Our starting design is a nanobody, modelled against a CENP-V/GFA domain-containing protein from Gammaproteobacteria.

The target reads: MLNVGQCLCGRIRYAAGEFSARMAHCHCSMCRKFHGAAFATFGSARQDEFRWLAGGEEVKSYRAENGTRRLFCPHCGSSLAFISPAHEGTRIEVALGTLDTDIAQRPDAHIFVGAKANWVTLCDGLPRYSGERGSEPVD

The nanobody reads: EVQLVESGGGQVETGGSLRLSCQASGSTSDIEAMAWFRQRPGKEREFVATIAIKKNKITYGSSVKGRFTISRDNAKSTVYLQMNSLKPEDTAVYYCYASTWDDESWGQGTQVTVSS

Predicted complex (target, then binder):
């Protein structure tokens, strides 16, 4: 099953293979700032099953202090994906808000809730972790 | 399921060396990457080094590049971190990490203390 998505202006388009079953809503400050949003939701795809269908040569990367590479469209600013340094060569985290394809998988956790915006209320009943999945739970 | 056990931590003087080991057990054939992270006092856990198993691709954090070397023994499902030219700021709990497609595993951590 091929998942497809694009940036706002349509110059950058991608295809991704099946996402891992573990999807998360990330509330960390970097996700909030990079996406300009209350949180960002990511699906993990295998790097060798991810391809730029258009505009891949134009994709820009911001490398955060912790080594994470955040990929975006320089023309419209859409935040497309990130690559954790621990997963270089294995996977890419696709920003699900950029998908054009409906998916059957659903996020199963909120992570880094310690940095959640105080103006956001979570009501979906999903597990909430202070940091990464499996870290100290937050009620 | 993958279990990870770190060893090799301890106390060392500035400029010294230590070698950390992490042995994986359980579903080790499913491991896609093994890595080291560390948590310095009062700081968030940070990336140190990784090795992607299939591609044998190694990546280092900028603060340790040139001083630390990650390696592995395929036959024993063991990853090592050789830490040279140690500095007081390298004092941290070092965690082994392994990822499979649908899961991630962390060791309990091993303390490294670098004295002035």
């Amino acid at each position: 099953m091929l998942n497809v998505g694009q940036c706002l202006c349509g110059r950058i388009r991608y295809a991704a293979g099946e996402f891992s079953a573990r999807m998360a809503h990330c509330h960390c400050s970097m996700c909030r700032k990079f996406h300009g949003a209350a949180f960002a939701t990511f699906g993990s795809a295998r790097q060798d099953e991810f391809r730029w269908l258009a505009g891949g040569e134009e994709v820009k990367s911001y490398r955060a202090e912790n080594g994470t590479r955040r990929l975006f469209c320089p023309h419209c600013g859409s935040s497309l994906a990130f690559i954790s340094p621990a997963h270089e060569g294995t996977r890419i985290e696709v920003a699900l808000g950029t998908l054009d394809t409906d998916i059957a998988q659903r996020p199963d956790a909120h992570i880094f809730v310690g940095a959640k915006a105080n103006w956001v209320t979570l009501c979906d009943g999903l597990p909430r972790y202070s940091g990464e999945r499996g870290s100290e739970p937050v009620d | 399921e993958v279990q990870l056990v770190e060893s090799g931590g301890g106390q060392v003087e500035t400029g010294g060396s230590l070698r950390l080991s992490c042995q994986a057990s359980g579903s080790t054939s499913d491991i896609e990457a093994m890595a080291w992270f560390r948590q310095r006092p009062g700081k968030e856990r940070e990336f140190v080094a990784t090795i992607a198993i299939k591609k044998n691709k190694i990546t280092y954090g900028s603060s340790v590049k040139g001083r630390f070397t990650i390696s592995r023994d395929n036959a024993k499902s063991t990853v090592y971190l050789q830490m040279n030219s140690l500095k007081p700021e390298d004092t941290a709990v070092y965690y082994c990490y392994a990822s499979t497609w649908d899961d991630e595993s962390w060791g309990q951590g091993t303390q490294v203390t670098v004295s002035s």

Numbering is sequential along each chain. The nanobody's framework and CDR2 lie against the target's P85–G89 loop, CDR3 reaches target S20–R22 and H87, and E32 in CDR1 pairs with target R46 and R91. Every structure and binding effect here is computed, and none is measured. Each step modifies the parent, the best design so far.

We begin with E104R in CDR3, where the glutamate sits near another negative charge, target E132. According to the prediction, the variant binds better, and it becomes the parent. Removing that repulsion probably helps, even though the arginine lies near target R91 and binder D103 loses its salt bridge to target R22.

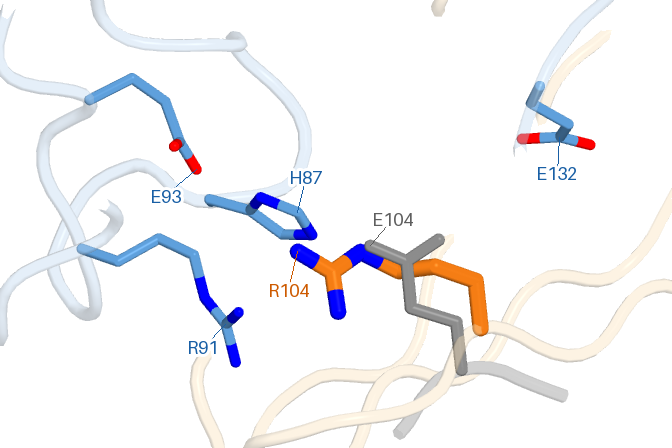
E104R beside target H87, R91, E93 and E132, with the old side chain gray, the new one orange and target residues blue. Dashes in these pictures mark polar contacts in a single prediction; the text goes by what most predictions agree on, which may be fewer bonds.

Next is S99A, at a CDR3 serine that grazes target H87. The computed call is neutral, so the parent stays. Alanine grazes H87 too, suggesting that the hydroxyl contributes little here.

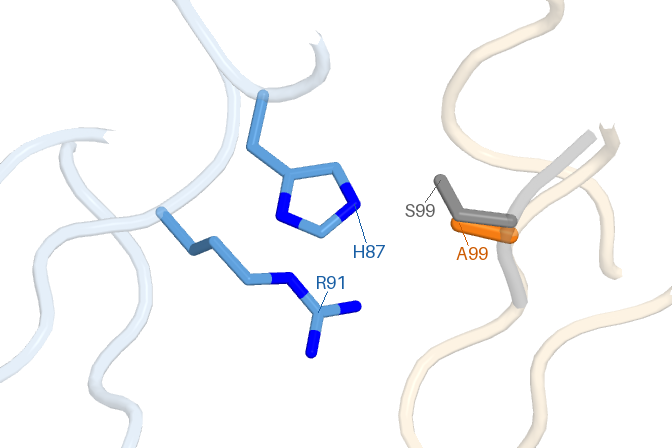
S99A with target H87 and R91.

Now take T50V/T59D/S99A. In CDR2, T50 hydrogen-bonds to the backbone of target A86 and T59 rests against target E88, while S99 skims H87. The predicted effect is strongly unfavorable, and the variant cannot be placed reliably. S99A was harmless alone, so suspicion falls on valine's missing hydroxyl or on aspartate's charge beside E88.

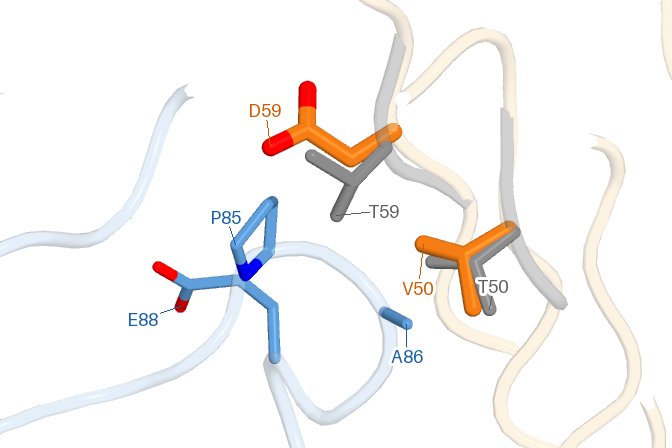
T50V and T59D laid onto the parent's pose, with target P85, A86 and E88.

K55T replaces a CDR2 lysine that brushes target D48 and G89. In the model, it performs on par with the parent and is not kept. Threonine makes no lasting contact, so the lysine appears dispensable.

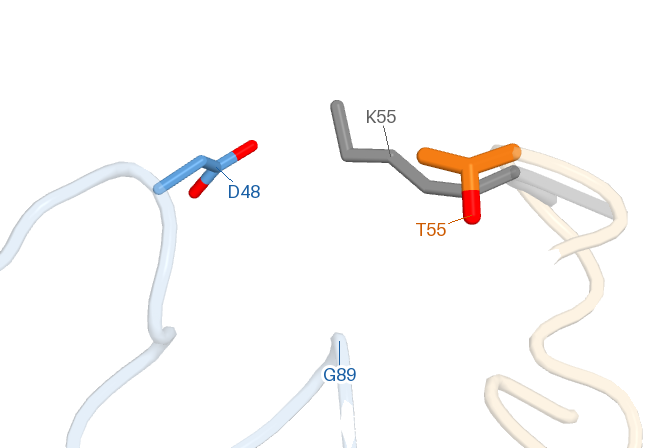
K55T with target D48 and G89.

R104K changes the arginine near target R91. Introducing it leaves predicted affinity about the same, and we retain arginine. Lysine lightly touches target H87 and E132, and the D103 salt bridge returns. Either positive side chain seems to serve.

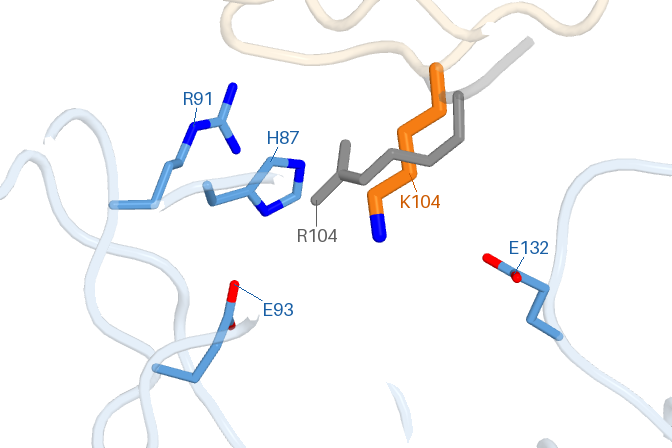
R104K with target H87, R91, E93 and E132.

Then comes A33L/T100I/W101F. A33 in CDR1 grazes target A86 and T90. In CDR3, T100 and W101 form backbone hydrogen bonds to target R91, and the tryptophan also covers S20, A45 and R46. This variant is expected to bind far less strongly. Leucine meets target H87 and T90 and phenylalanine reaches E18 and F19, but position 100 loses its hydrogen bond, as does binder D102 with target S20. The added hydrophobic contact may not repay those losses.

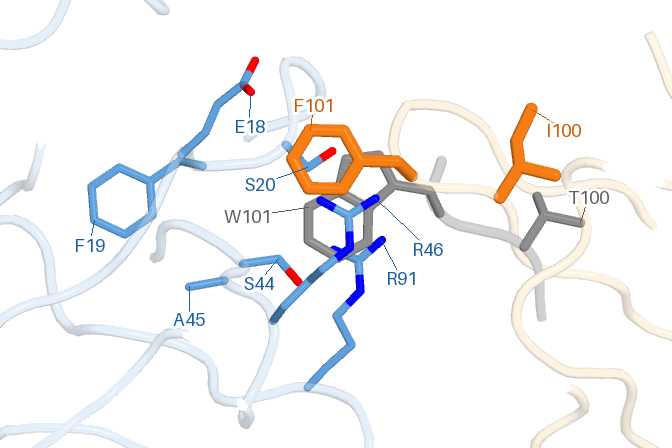
W101F and T100I with target E18, F19, S20, R46 and R91.

Y97N/D102L/R104K is all in CDR3. Y97 lies against target A86 and H87, hydrogen-bonding to the latter. D102 hydrogen-bonds to target S20, and R104 neighbors R91. The prediction is much worse binding, with no trustworthy pose. Since lysine was tolerated alone, losing the aromatic ring or the polar group at 102 is the likelier cause.

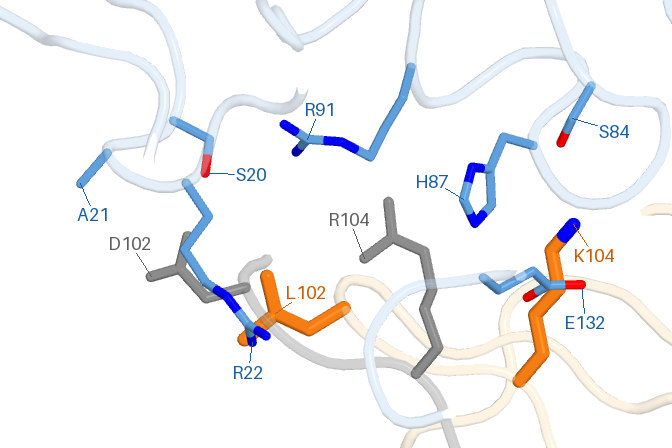
D102L and R104K with target S20, R22, H87, R91 and E132.

R104S shortens the arginine beside target R91 and removes its charge. The computed verdict is unfavorable. Serine makes no persistent contact. With arginine and lysine both outdoing it, this position seems to want a long, positive side chain.

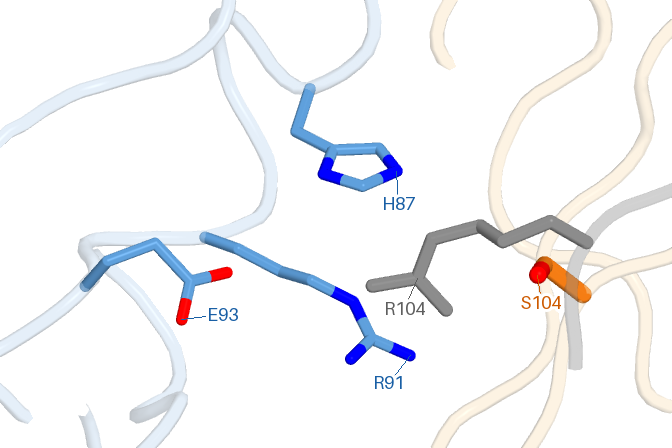
R104S with target H87, R91 and E93.

E32Q neutralizes the glutamate bridging target R46 and R91. Its modelled effect on binding is unfavorable. Glutamine offers only a hydrogen bond to R91. The two side chains have nearly the same shape, so the charge is probably what matters.

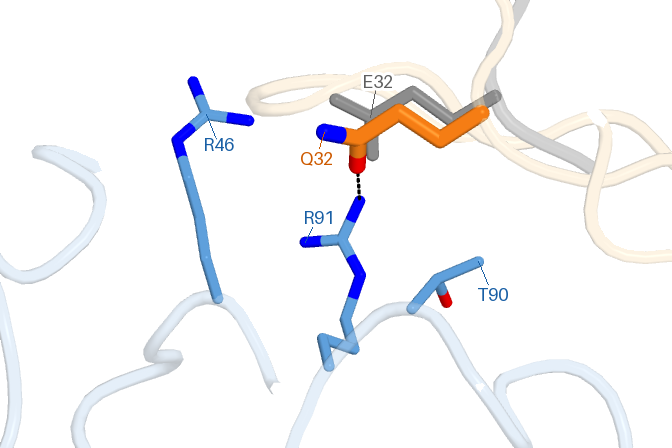
E32Q with target R46, T90 and R91.

With T50A/T59N/D102S, we alter the hydrogen bonds to target A86 and S20 and the contact with E88. The variant is predicted to perform about as well as the parent, which stays. Alanine still rests on A86, asparagine hydrogen-bonds to the backbone of target P85, and serine just reaches S20 and R22. The framework also picks up target N66. The original hydrogen bonds look replaceable, perhaps because new contacts compensate.

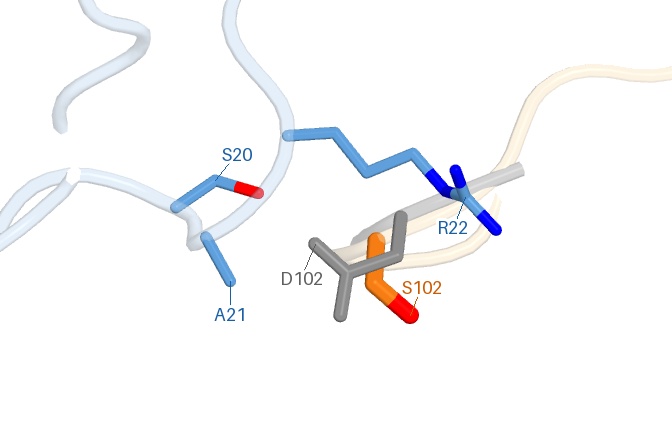
D102S with target S20, A21 and R22.

E32R/K57N/D102L changes the partner of target R46 and R91, a CDR2 lysine lying along target E88 and G89, and the aspartate bonded to S20. Introducing these sharply lowers predicted affinity and leaves the pose uncertain. An arginine facing two target arginines is a plausible cause, though the substitutions cannot be separated.

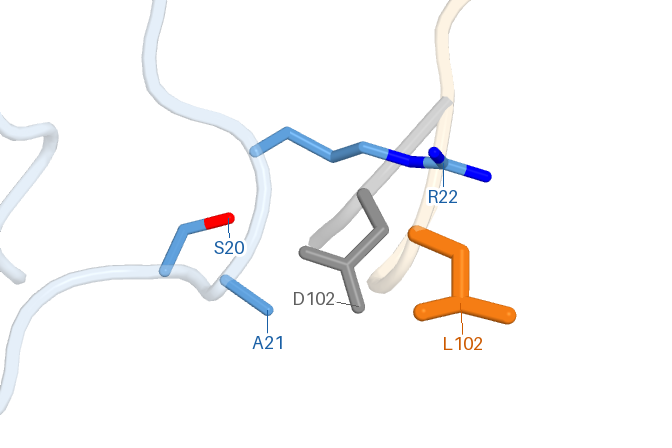
D102L laid onto the parent's pose, with target S20, A21 and R22.

In A33S/K57L/W101R, the alanine grazes target A86 and T90, the lysine flanks E88 and G89, and the tryptophan spans S20, A45, R46 and R91. The variant is computed to bind more strongly and becomes the parent. R101 forms a salt bridge with target E18 and hydrogen bonds with the backbone of F19 and S20. S33 bonds to the backbone of target A86, while L57 makes only light contact. These polar gains plausibly outweigh the lost links from binder E32 to target R46 and binder T100 to target R91, but credit belongs to the set.

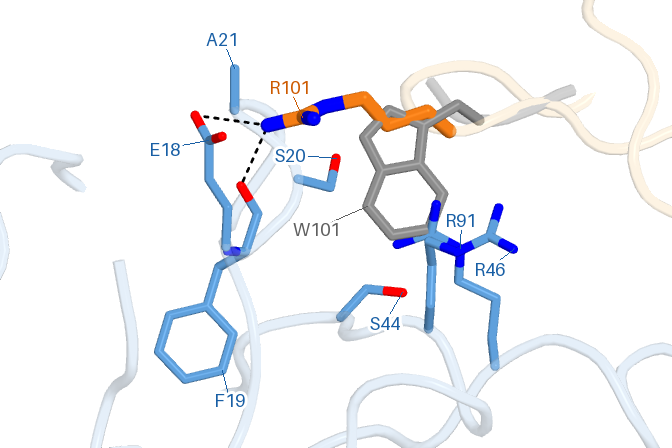
W101R with target E18, F19, S20, R46 and R91.

Y97L/S99H/R104S involves three residues touching target H87, with R104 now also forming a salt bridge to target E93. According to the prediction, binding is far worse, and no dependable pose emerges. R104S already hurt alone, and reshaping the other neighbors of H87 may compound the damage.

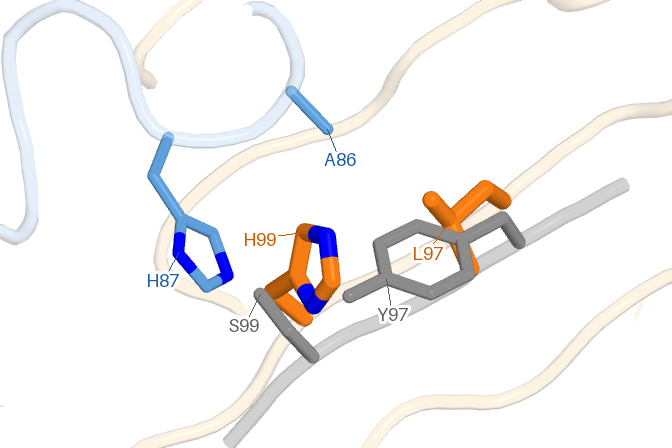
Y97L and S99H with target A86 and H87.

We return to K55T, in a parent whose lysine hydrogen-bonds to the backbone of target G89. The computed call is neutral, and the parent is unchanged. Threonine gives up that bond, which is apparently worth little.

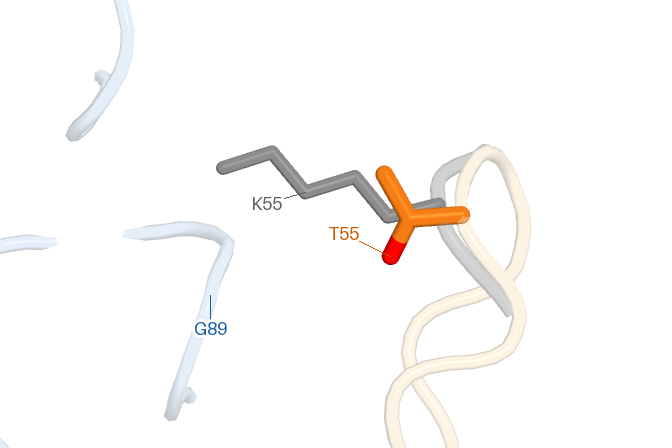
K55T with target G89.

E32L/T50M/R101H replaces the binder's partners for target R91, A86 and E18, respectively. The predicted effect is severely unfavorable, with no convincing placement. Leucine and a mostly uncharged histidine are unlikely to sustain the salt bridges, and methionine may crowd A86.

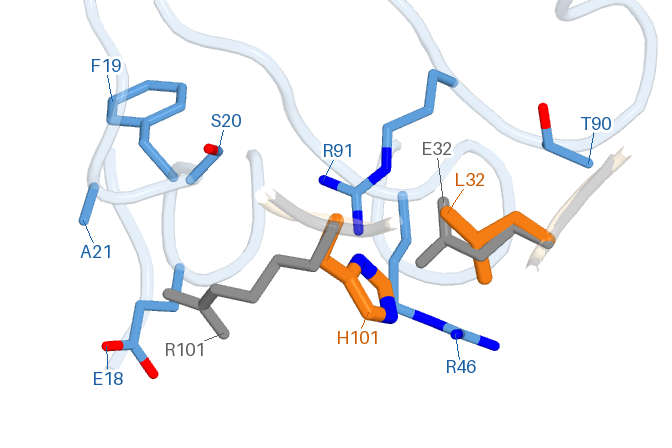
R101H and E32L laid onto the parent's pose, with target E18, F19, S20, T90 and R91.

Consider K55T/I58T/Y97W. K55 bonds to target G89, I58 in CDR2 has no regular partner, and Y97 leans on target A86 and hydrogen-bonds to H87. In the model, this variant performs better than the parent, and we keep it. Neither threonine holds a contact. Tryptophan covers A86 and H87 without the hydrogen bond, while binder S99 and R104 now both bond to H87 and S33 loses its bond to A86. K55T was neutral alone, so the larger ring is an attractive explanation, but I58T could contribute indirectly.

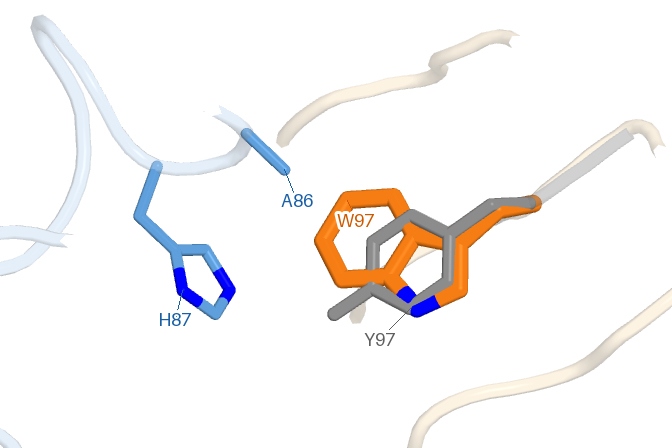
Y97W with target A86 and H87.

That makes A33S/K55T/K57L/I58T/Y97W/W101R/E104R the best design overall, with a confidently modelled interface and far better predicted binding than the start.

Its sequence is: EVQLVESGGGQVETGGSLRLSCQASGSTSDIESMAWFRQRPGKEREFVATIAIKTNLTTYGSSVKGRFTISRDNAKSTVYLQMNSLKPEDTAVYYCWASTRDDRSWGQGTQVTVSS

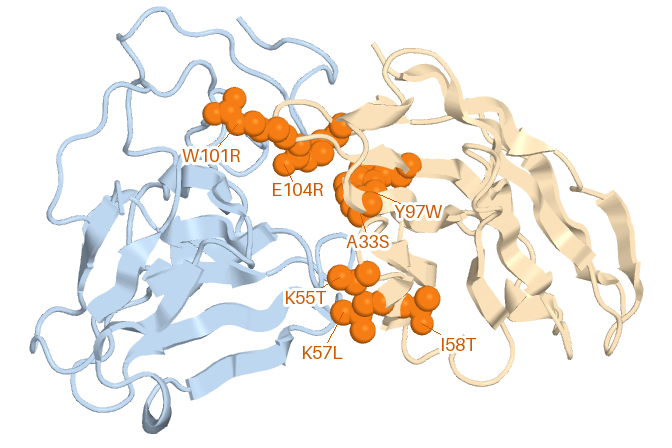
The final complex, with the target pale blue, the binder pale orange and side chains that differ from the start as orange spheres.

So what does this target want? The predictions favor enclosing its P85–H87 stretch with binder F37, F47 and an aromatic residue at 97, with polar side chains at 99 and 104 available to H87. They favor a negative charge at binder 32, facing target R91, and a long, positive side chain at 104. Arginine at 101 suits target E18 and the neighboring backbone, though it was never tested alone. In the final model, binder K54 also pairs with target D48, and binder W106 with target E132.

Binder position 55 is forgiving, as is alanine at 99, and the tolerated residues at 50 and 102 are small: threonine or alanine at 50, aspartate or serine at 102. The clearest things to avoid are neutralizing 32 and putting serine or glutamate at 104. Valine or methionine at 50, leucine at 102 and a nonaromatic residue at 97 also look risky, although each appeared only alongside other substitutions.